The target is glutaminase (glsA) from Synechocystis sp., an enzyme that hydrolyzes glutamine to glutamate and ammonia. The site is a helix near its N-terminus together with the surrounding loops, and the binder is a 120-residue nanobody.

Target sequence: MGIGVNSDPKVVHHQSIPKPNAMAIANYRAITTKQWQTWVEAARLQALNGKLPQYIPQLSLVDPGNFALDIGDQNGIIYEAGDTDLTFSLMSVVKPFLWLYILHHRGWQWAEQKVGDRPSHLPFNSVEQLEQDGGYPRNTMVNSGAICLAGHIPGATIEQRCENFLTWLNHTAQCQLWLDQELLASVHSLPNPRNLAIAHLLAAKGYVEDATLALETYNQLCCLSGCLKDLFKLGLMLQCPQPPLQPDTTARVKATMAKAGLYEMSEAFFRRTGFICKSGVSGLILACLPAPSPTIFACYSPPLNEEGNPVAPLALLEFLAEFTSRN

Starting nanobody: EVQLVESGGGLVQPGGSLRLSCAASGFTFSHYGMAWYRQAPGKGRELVATIYDGGSYSYADSVKGRFTISRDNAKNTLYLQMNSLRPEDTAVYYCGMSTEDSSGEVTIYWGQGTLVTVSS

Computed backbone of the complex, before any changes:
Amino acid sequence: MGIGVNSDPKVVHHQSIPKPNAMAIANYRAITTKQWQTWVEAARLQALNGKLPQYIPQLSLVDPGNFALDIGDQNGIIYEAGDTDLTFSLMSVVKPFLWLYILHHRGWQWAEQKVGDRPSHLPFNSVEQLEQDGGYPRNTMVNSGAICLAGHIPGATIEQRCENFLTWLNHTAQCQLWLDQELLASVHSLPNPRNLAIAHLLAAKGYVEDATLALETYNQLCCLSGCLKDLFKLGLMLQCPQPPLQPDTTARVKATMAKAGLYEMSEAFFRRTGFICKSGVSGLILACLPAPSPTIFACYSPPLNEEGNPVAPLALLEFLAEFTSRN
Amino acid sequence: EVQLVESGGGLVQPGGSLRLSCAASGFTFSHYGMAWYRQAPGKGRELVATIYDGGSYSYADSVKGRFTISRDNAKNTLYLQMNSLRPEDTAVYYCGMSTEDSSGEVTIYWGQGTLVTVSS
């Protein structure tokens, strides 16, 4: 029903991150090791009732008890738990960094002509939302926006486009990400009629030039993989950007994450906690936490709730939110 | 009321075996994942093995190949078969689980624990 054309560009110096209702500035270094251990125990017990995603075979085969947690800032790790050498795919966690790439290389005024910055009223993979909006994607955290932006990565081939993005991201964040070919084969082994329909609608409405190129580039980006250290460095890049990244560019990415990074719960969770999050169906949450020193939360735990958010990472963020609200 | 009661602990020589049981009541047993944790003297509680409501399993690296988690839904009982026991396995063993009510409130339940001592 709604047509989502962003026709009123905002003045760049306007803030784009909504403010939480009760913003708390916490000293996460004051949390004791015993308290962290208790929270991790409780979070992992909650994950016992979560489920692995069934629609991507490679993800359904991971050890559901895998767990890794880093929380820290630019001064170092505050707390670490689990097996930080475990590897995982980024899946949807790649979307903020695709947005960052496009904003950095093409600029905000060009980018807003291709994708909006509003929450979706329908699920993250909805063809119906895109139809109602005339082919203009609601935001970069849903599949339509991410597929659209993937279609604008430069390169003569799908593989070159993925390599251009991967090389830039690894250099900029000082990560060691790679394309997981086995996961990509698993993604290819299943029909995804919703993403195919999204890509064709984007092309039909002129938002991408080539539906197949956009969709397959997006598929490869979702299969970029790394370990917890890589995820933490991605968060550090958002919180503590270094030249040539501009602080205003990372602030725009974080504003979109606050609105749309946790599916349906995004705005309410951000308003209540001040935490800026992106989840991924492999079991990831990457979060930017408010604090005197910009703080990064990176957590991997495969079991998901019904909305598709990882159970244990969310439980840990709820414990942290309660800690920050004590006063 | 959820109740979890562990049994089967005892003294065993290195290389020996024990089977722990966790008798469960007060909930629909087959609908919940469950875990074994252990706590050695002076240490924090650590995860040992998990069984998910979908039937999959997970183990801590320190026990892989030696311990087997299982459940019997007809008896509402969780098991931990421990083989090739080592002195490092000496701990109080707890079973644990969580529930979530219709309002989203989560409650964590632990049993009282059963002591396993591995000593020559």

Residues are numbered sequentially along each chain, not by an antibody scheme. Every structure here is a computed model, and every effect on binding is predicted from those models rather than measured.

At the start, binder Tyr37, Ile108 and Trp110 gather around Leu45 of the target helix, while binder Thr50 and Tyr52 cover target Leu48. Tyr52 also hydrogen-bonds to the target backbone at Pro64 and Gly65. Binder Arg45 forms a salt bridge with target Glu41, and binder Gly33 and Ser98 hydrogen-bond to target Asn49. Each round is compared with the parent sequence, the best design up to that point.

Round 1 tests Y32H/Y57V, and predicted binding is essentially unchanged. In CDR1, histidine grazes target Asn49 just as tyrosine does. In CDR2, Val57 gives up a marginal contact with target Pro64. Neither tyrosine ring appears to contribute much, and the parent sequence stays.

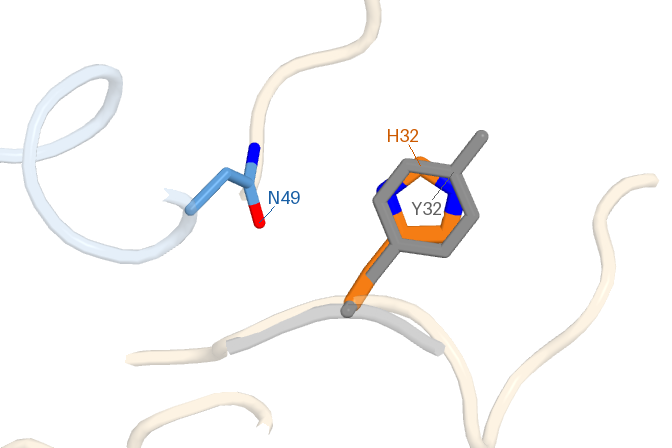
Y32H beside target Asn49, with the old side chain in gray, the new one in orange and the target in blue. The close-ups each come from a single predicted structure, whose polar contacts are dashed; a bond that most other predictions lack is treated as absent in the text.

Round 2, Y52L/M97L, also comes out level. Leu52 keeps the packing against target Leu48 and Pro64 and reaches Pro303, but has no hydroxyl to bond with the loop backbone. A new backbone hydrogen bond between binder Asp53 and target Leu48 may compensate. Position 97 in CDR3 only brushes target Leu45 with either side chain. Neither substitution is kept.

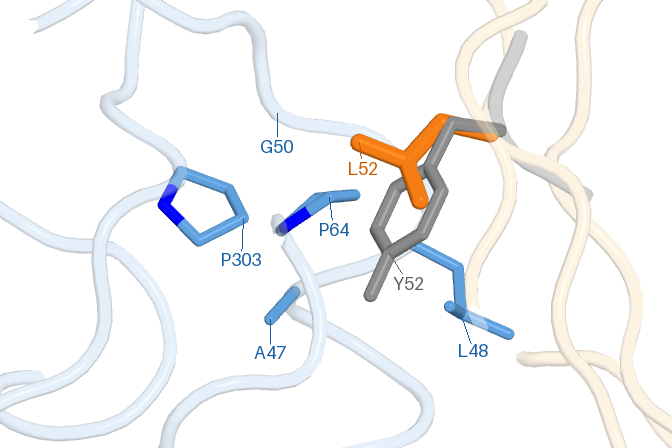
Y52L among target Leu48, Pro64 and Pro303, with the old binder overlaid on the new pose.

In round 3, Y57T/E100R gives a predicted gain. Glu100 in CDR3 has no stable partner, whereas Arg100, in a shifted pose, hydrogen-bonds to target Gln46 and forms a salt bridge with Glu318. Thr57 remains at the fringe, near target Asp63 and Pro64. Placing a positive charge near a target carboxylate is a plausible explanation, though the two substitutions are not tested separately. This variant becomes the parent sequence.

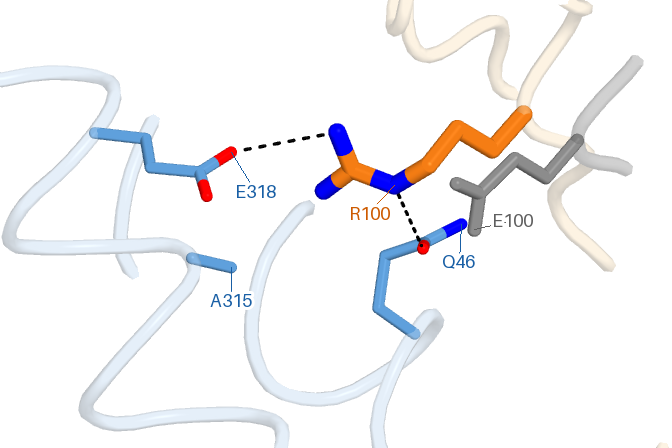
E100R with target Gln46, Ala315 and Glu318, the old binder superimposed on the new pose.

Round 4 makes I108L alone, for a predicted loss. Both isomers at this CDR3 position lie against target Ile17, Ala42 and Leu45 and share a backbone hydrogen bond with Gln15. Nearby, hydrogen bonds from binder Ser98 to target Gln46 and from binder Val106 to target Ile17 disappear, although the framework picks up some packing. Moving the side-chain branch may disturb how CDR3 sits. Ile108 is retained.

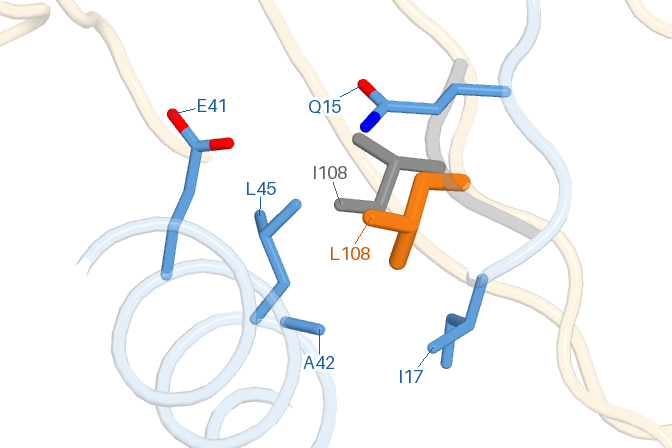
I108L with target Gln15, Ile17, Ala42 and Leu45.

G96N, in round 5, brings a large predicted loss. Gly96 lies at the base of CDR3, just within reach of target Leu45. The asparagine variant cannot be placed reliably on the target, so its contacts are unknown. There may be no room for a side chain, or the loop may need a backbone shape that glycine adopts easily. The parent sequence stands.

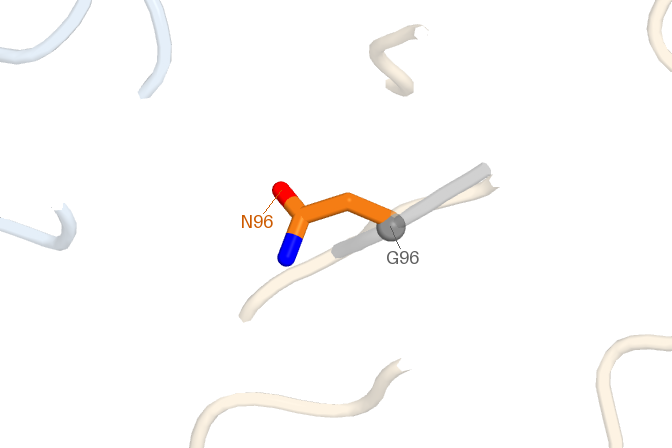
G96N, with the old binder overlaid on the new pose and no target residue within drawing range.

Round 6 combines T57Y/S98I, and the predicted loss is again large. In the parent sequence, Ser98 of CDR3 rests on target Leu45 and hydrogen-bonds to both the side chain and backbone of Gln46. The variant has no dependable pose and is dropped. Since Tyr57 is accommodated in the starting design, suspicion falls on Ile98, which adds bulk and removes a hydroxyl.

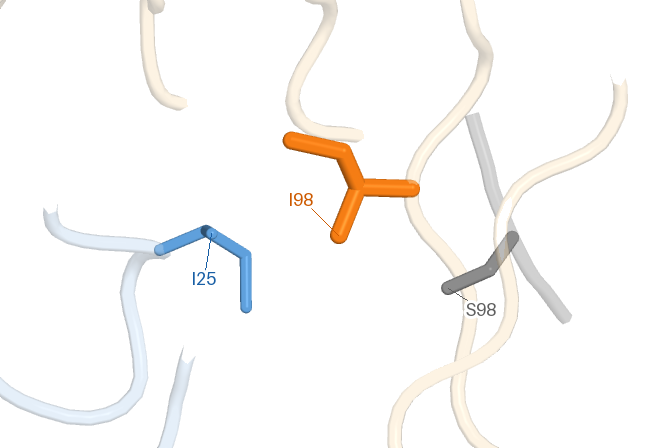
S98I with target Ile25, the old binder laid over the new pose.

Round 7 tests T50A and yields a large predicted gain. Thr50 in CDR2 presses against target Leu48, which the smaller alanine hardly reaches. In exchange, binder Ala35 packs against Leu48, Tyr52 meets target Ala47, and binder Asp53 makes a backbone hydrogen bond with Leu48. Trimming the side chain seems to let its neighbors settle onto the helix, outweighing the loss of a salt bridge to target Lys51 and of contacts with Ile17. Ala50 joins the parent sequence.

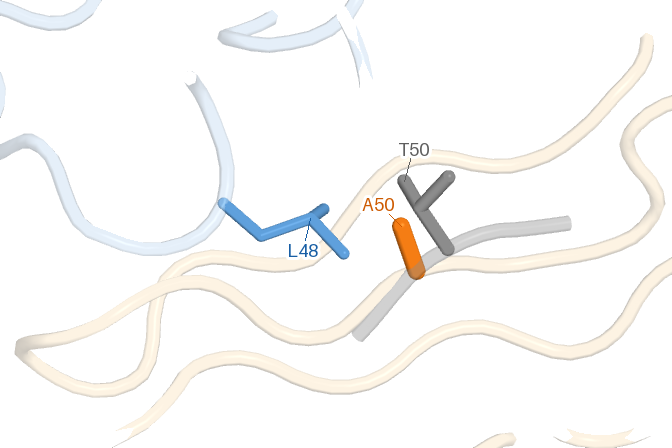
T50A next to target Leu48.

With E105N/I108M, round 8 shows no appreciable predicted change. In CDR3, Asn105 trades a salt bridge with target Lys10 for a hydrogen bond to the backbone of Lys19. Met108 still covers target Ala42 and Leu45, suggesting that a flexible hydrophobic side chain can serve here. The pair is not carried forward.

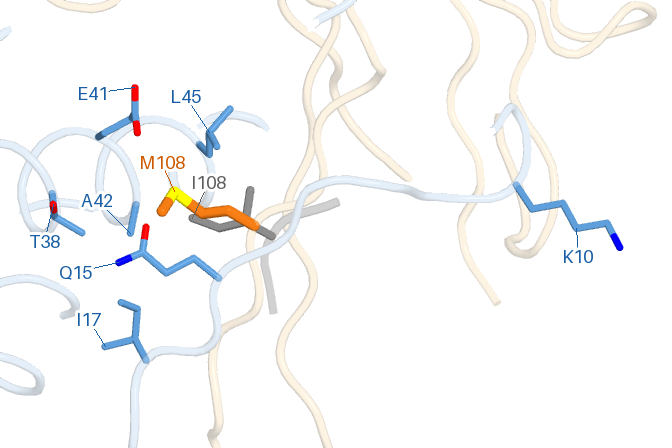
I108M with target residues including Gln15, Glu41, Ala42 and Leu45.

Round 9, I108L/Y109I, is predicted to be neutral. The pose shifts, Leu108 stays on target Ala42 and Leu45, and binder position 109 moves from target Val12 to Lys10. The cost of leucine seen in round 4 is not apparent, perhaps because of Ile109 or the Ala50 background. The parent sequence is unchanged.

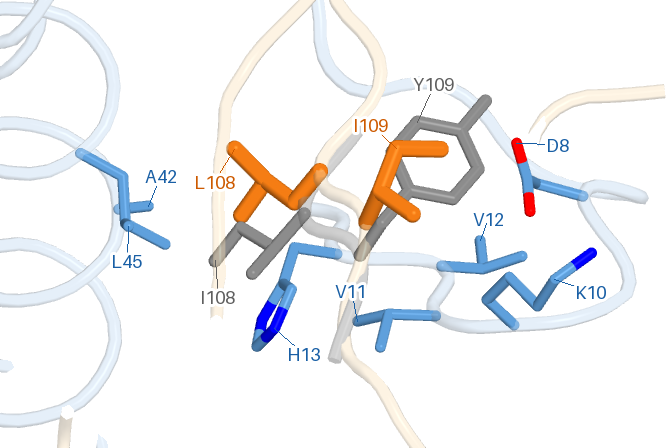
I108L/Y109I with target Lys10, Val12, His13, Ala42 and Leu45.

Round 10 introduces Y52K/S58F, at a large predicted loss. In the parent CDR2, Tyr52 lies against target Ala47, Leu48, Pro64 and Pro303 and bonds to the loop backbone, while Ser58 hydrogen-bonds to target Asp63. No trustworthy pose emerges for the variant, which is set aside. Lysine would put a charge on a largely nonpolar patch and phenylalanine could crowd the loop, so either or both may be responsible.

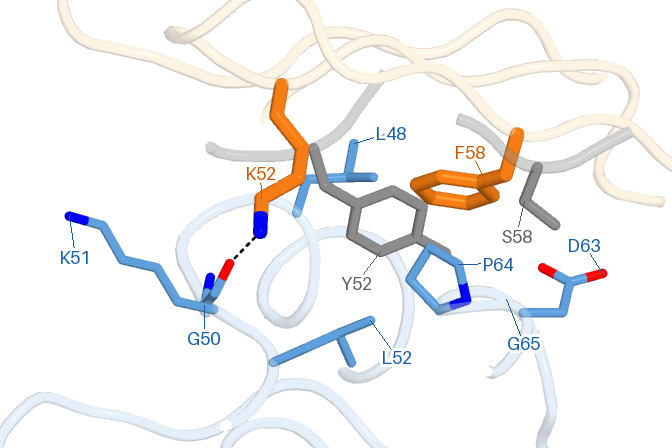
Y52K/S58F with target Leu48, Asp63, Pro64 and Gly65.

D53S/I108V earns a slight predicted gain in round 11. Ser53 in CDR2 keeps the backbone hydrogen bond to target Leu48 and adds one to the backbone of Asn49, while leaving Lys51. In the shifted pose, Val108 holds target Ala42 and Leu45 and exchanges Pro9 and Lys10 for Met1. Serine may suit the end of the helix, and valine preserves isoleucine's β-branching, but the credit cannot be divided. Both enter the parent sequence.

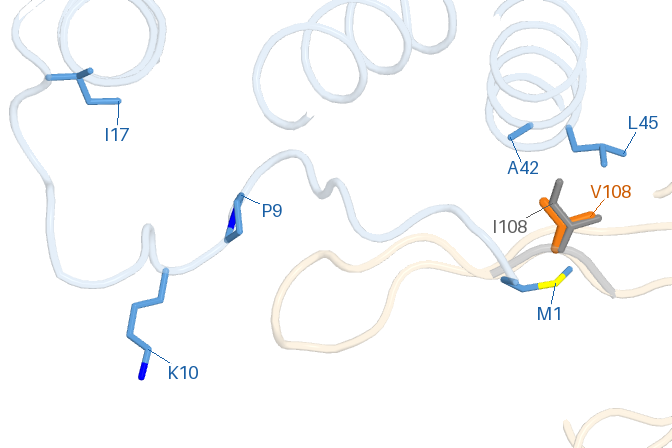
I108V with target Met1, Pro9, Lys10, Ala42 and Leu45.

Round 12 tries S58N/Y109M, with neither a predicted gain nor a loss. Asn58 swaps packing against target Pro64 for a hydrogen bond to Asp63. Met109 reaches target His13 and His14, where Tyr109 has no lasting contact. The pose moves and binder Tyr37 loses its packing against target Glu41, so the changes may cancel. The parent sequence remains.

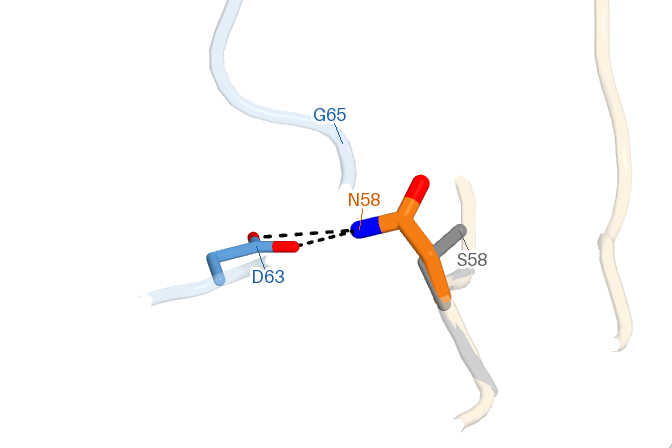
S58N near target Asp63 and Gly65, with the old binder superimposed on the new pose.

In round 13, A35F/S103N produces a predicted loss. Phe35 in CDR1 packs against target Leu45 and Leu48, which alanine only skims. However, the pose shifts, binder Tyr37 no longer packs against target Glu41 and Leu45, and binder Arg45 loses its salt bridge. Asn103 in CDR3 adds only a glancing contact with target Lys19, so crowding by the ring is the likelier cause. Both substitutions are discarded.

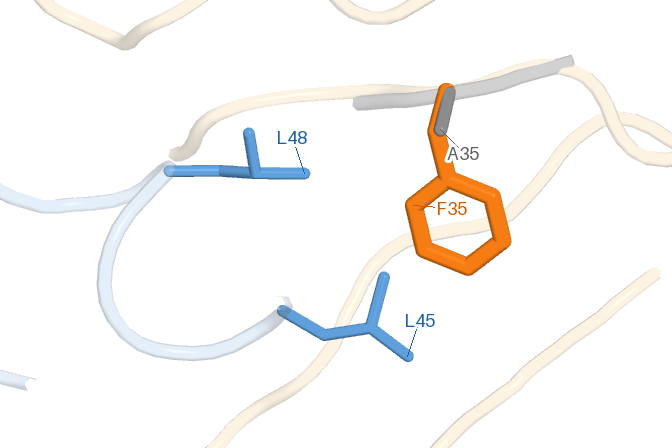
A35F beside target Leu45 and Leu48, with the old binder overlaid on the new pose.

Round 14, T57Y/S103V, leaves the prediction about where it is. Position 57 stays at the edge of target Asp63 and Pro64, and position 103 has no steady partner before or after. This tolerance of Tyr57 supports, without proving, the idea that E100R drives the result in round 3 and S98I the one in round 6. Neither substitution is adopted.

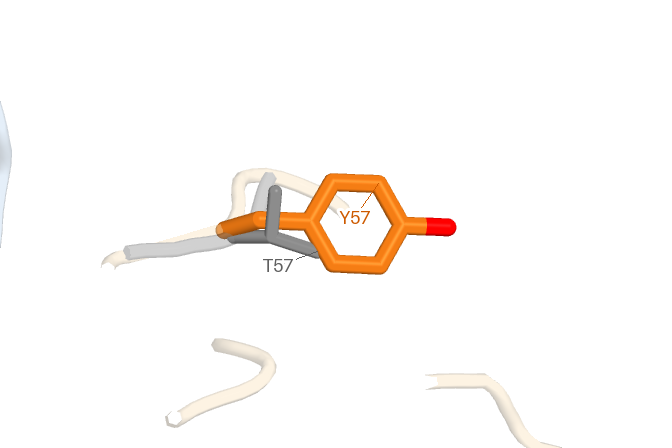
T57Y, with the old binder laid over the new pose and no target residue within drawing range.

The best-ranked variant is that of round 11. It carries T50A/D53S/Y57T/E100R/I108V, has a confidently modelled interface, and shows a large predicted gain over the start.

Final nanobody: EVQLVESGGGLVQPGGSLRLSCAASGFTFSHYGMAWYRQAPGKGRELVAAIYSGGSTSYADSVKGRFTISRDNAKNTLYLQMNSLRPEDTAVYYCGMSTRDSSGEVTVYWGQGTLVTVSS

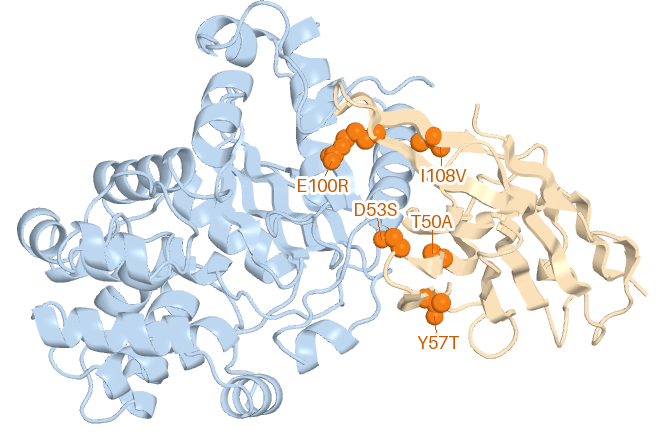
The final complex, with the target in pale blue, the binder in pale orange and the side chains that differ from the start as orange spheres.

Against this target, the predictions favor a binder that fits closely around the helix at Leu45 and Leu48. Binder Tyr37, Trp110 and a hydrophobic residue at 108 cover target Leu45, with binder Arg45 pairing with target Glu41 alongside. Valine or isoleucine suits position 108, methionine appears tolerated, and leucine depends on context. Binder Tyr52 spans target Leu48 and Pro64, although leucine is tolerated there in one paired variant.

Around these anchors, the models prefer small binder residues: alanine at 50 and glycine at 96 most clearly, and probably alanine at 35 and hydrogen-bonding serines at 53 and 98. Arginine at 100 accompanies a predicted gain, though its salt bridge is not among the final contacts. Positions 32, 57, 103 and 109 appear permissive. The predictions argue against added bulk at 35, 96 or 98, and against combining a charge at 52 with a large ring at 58.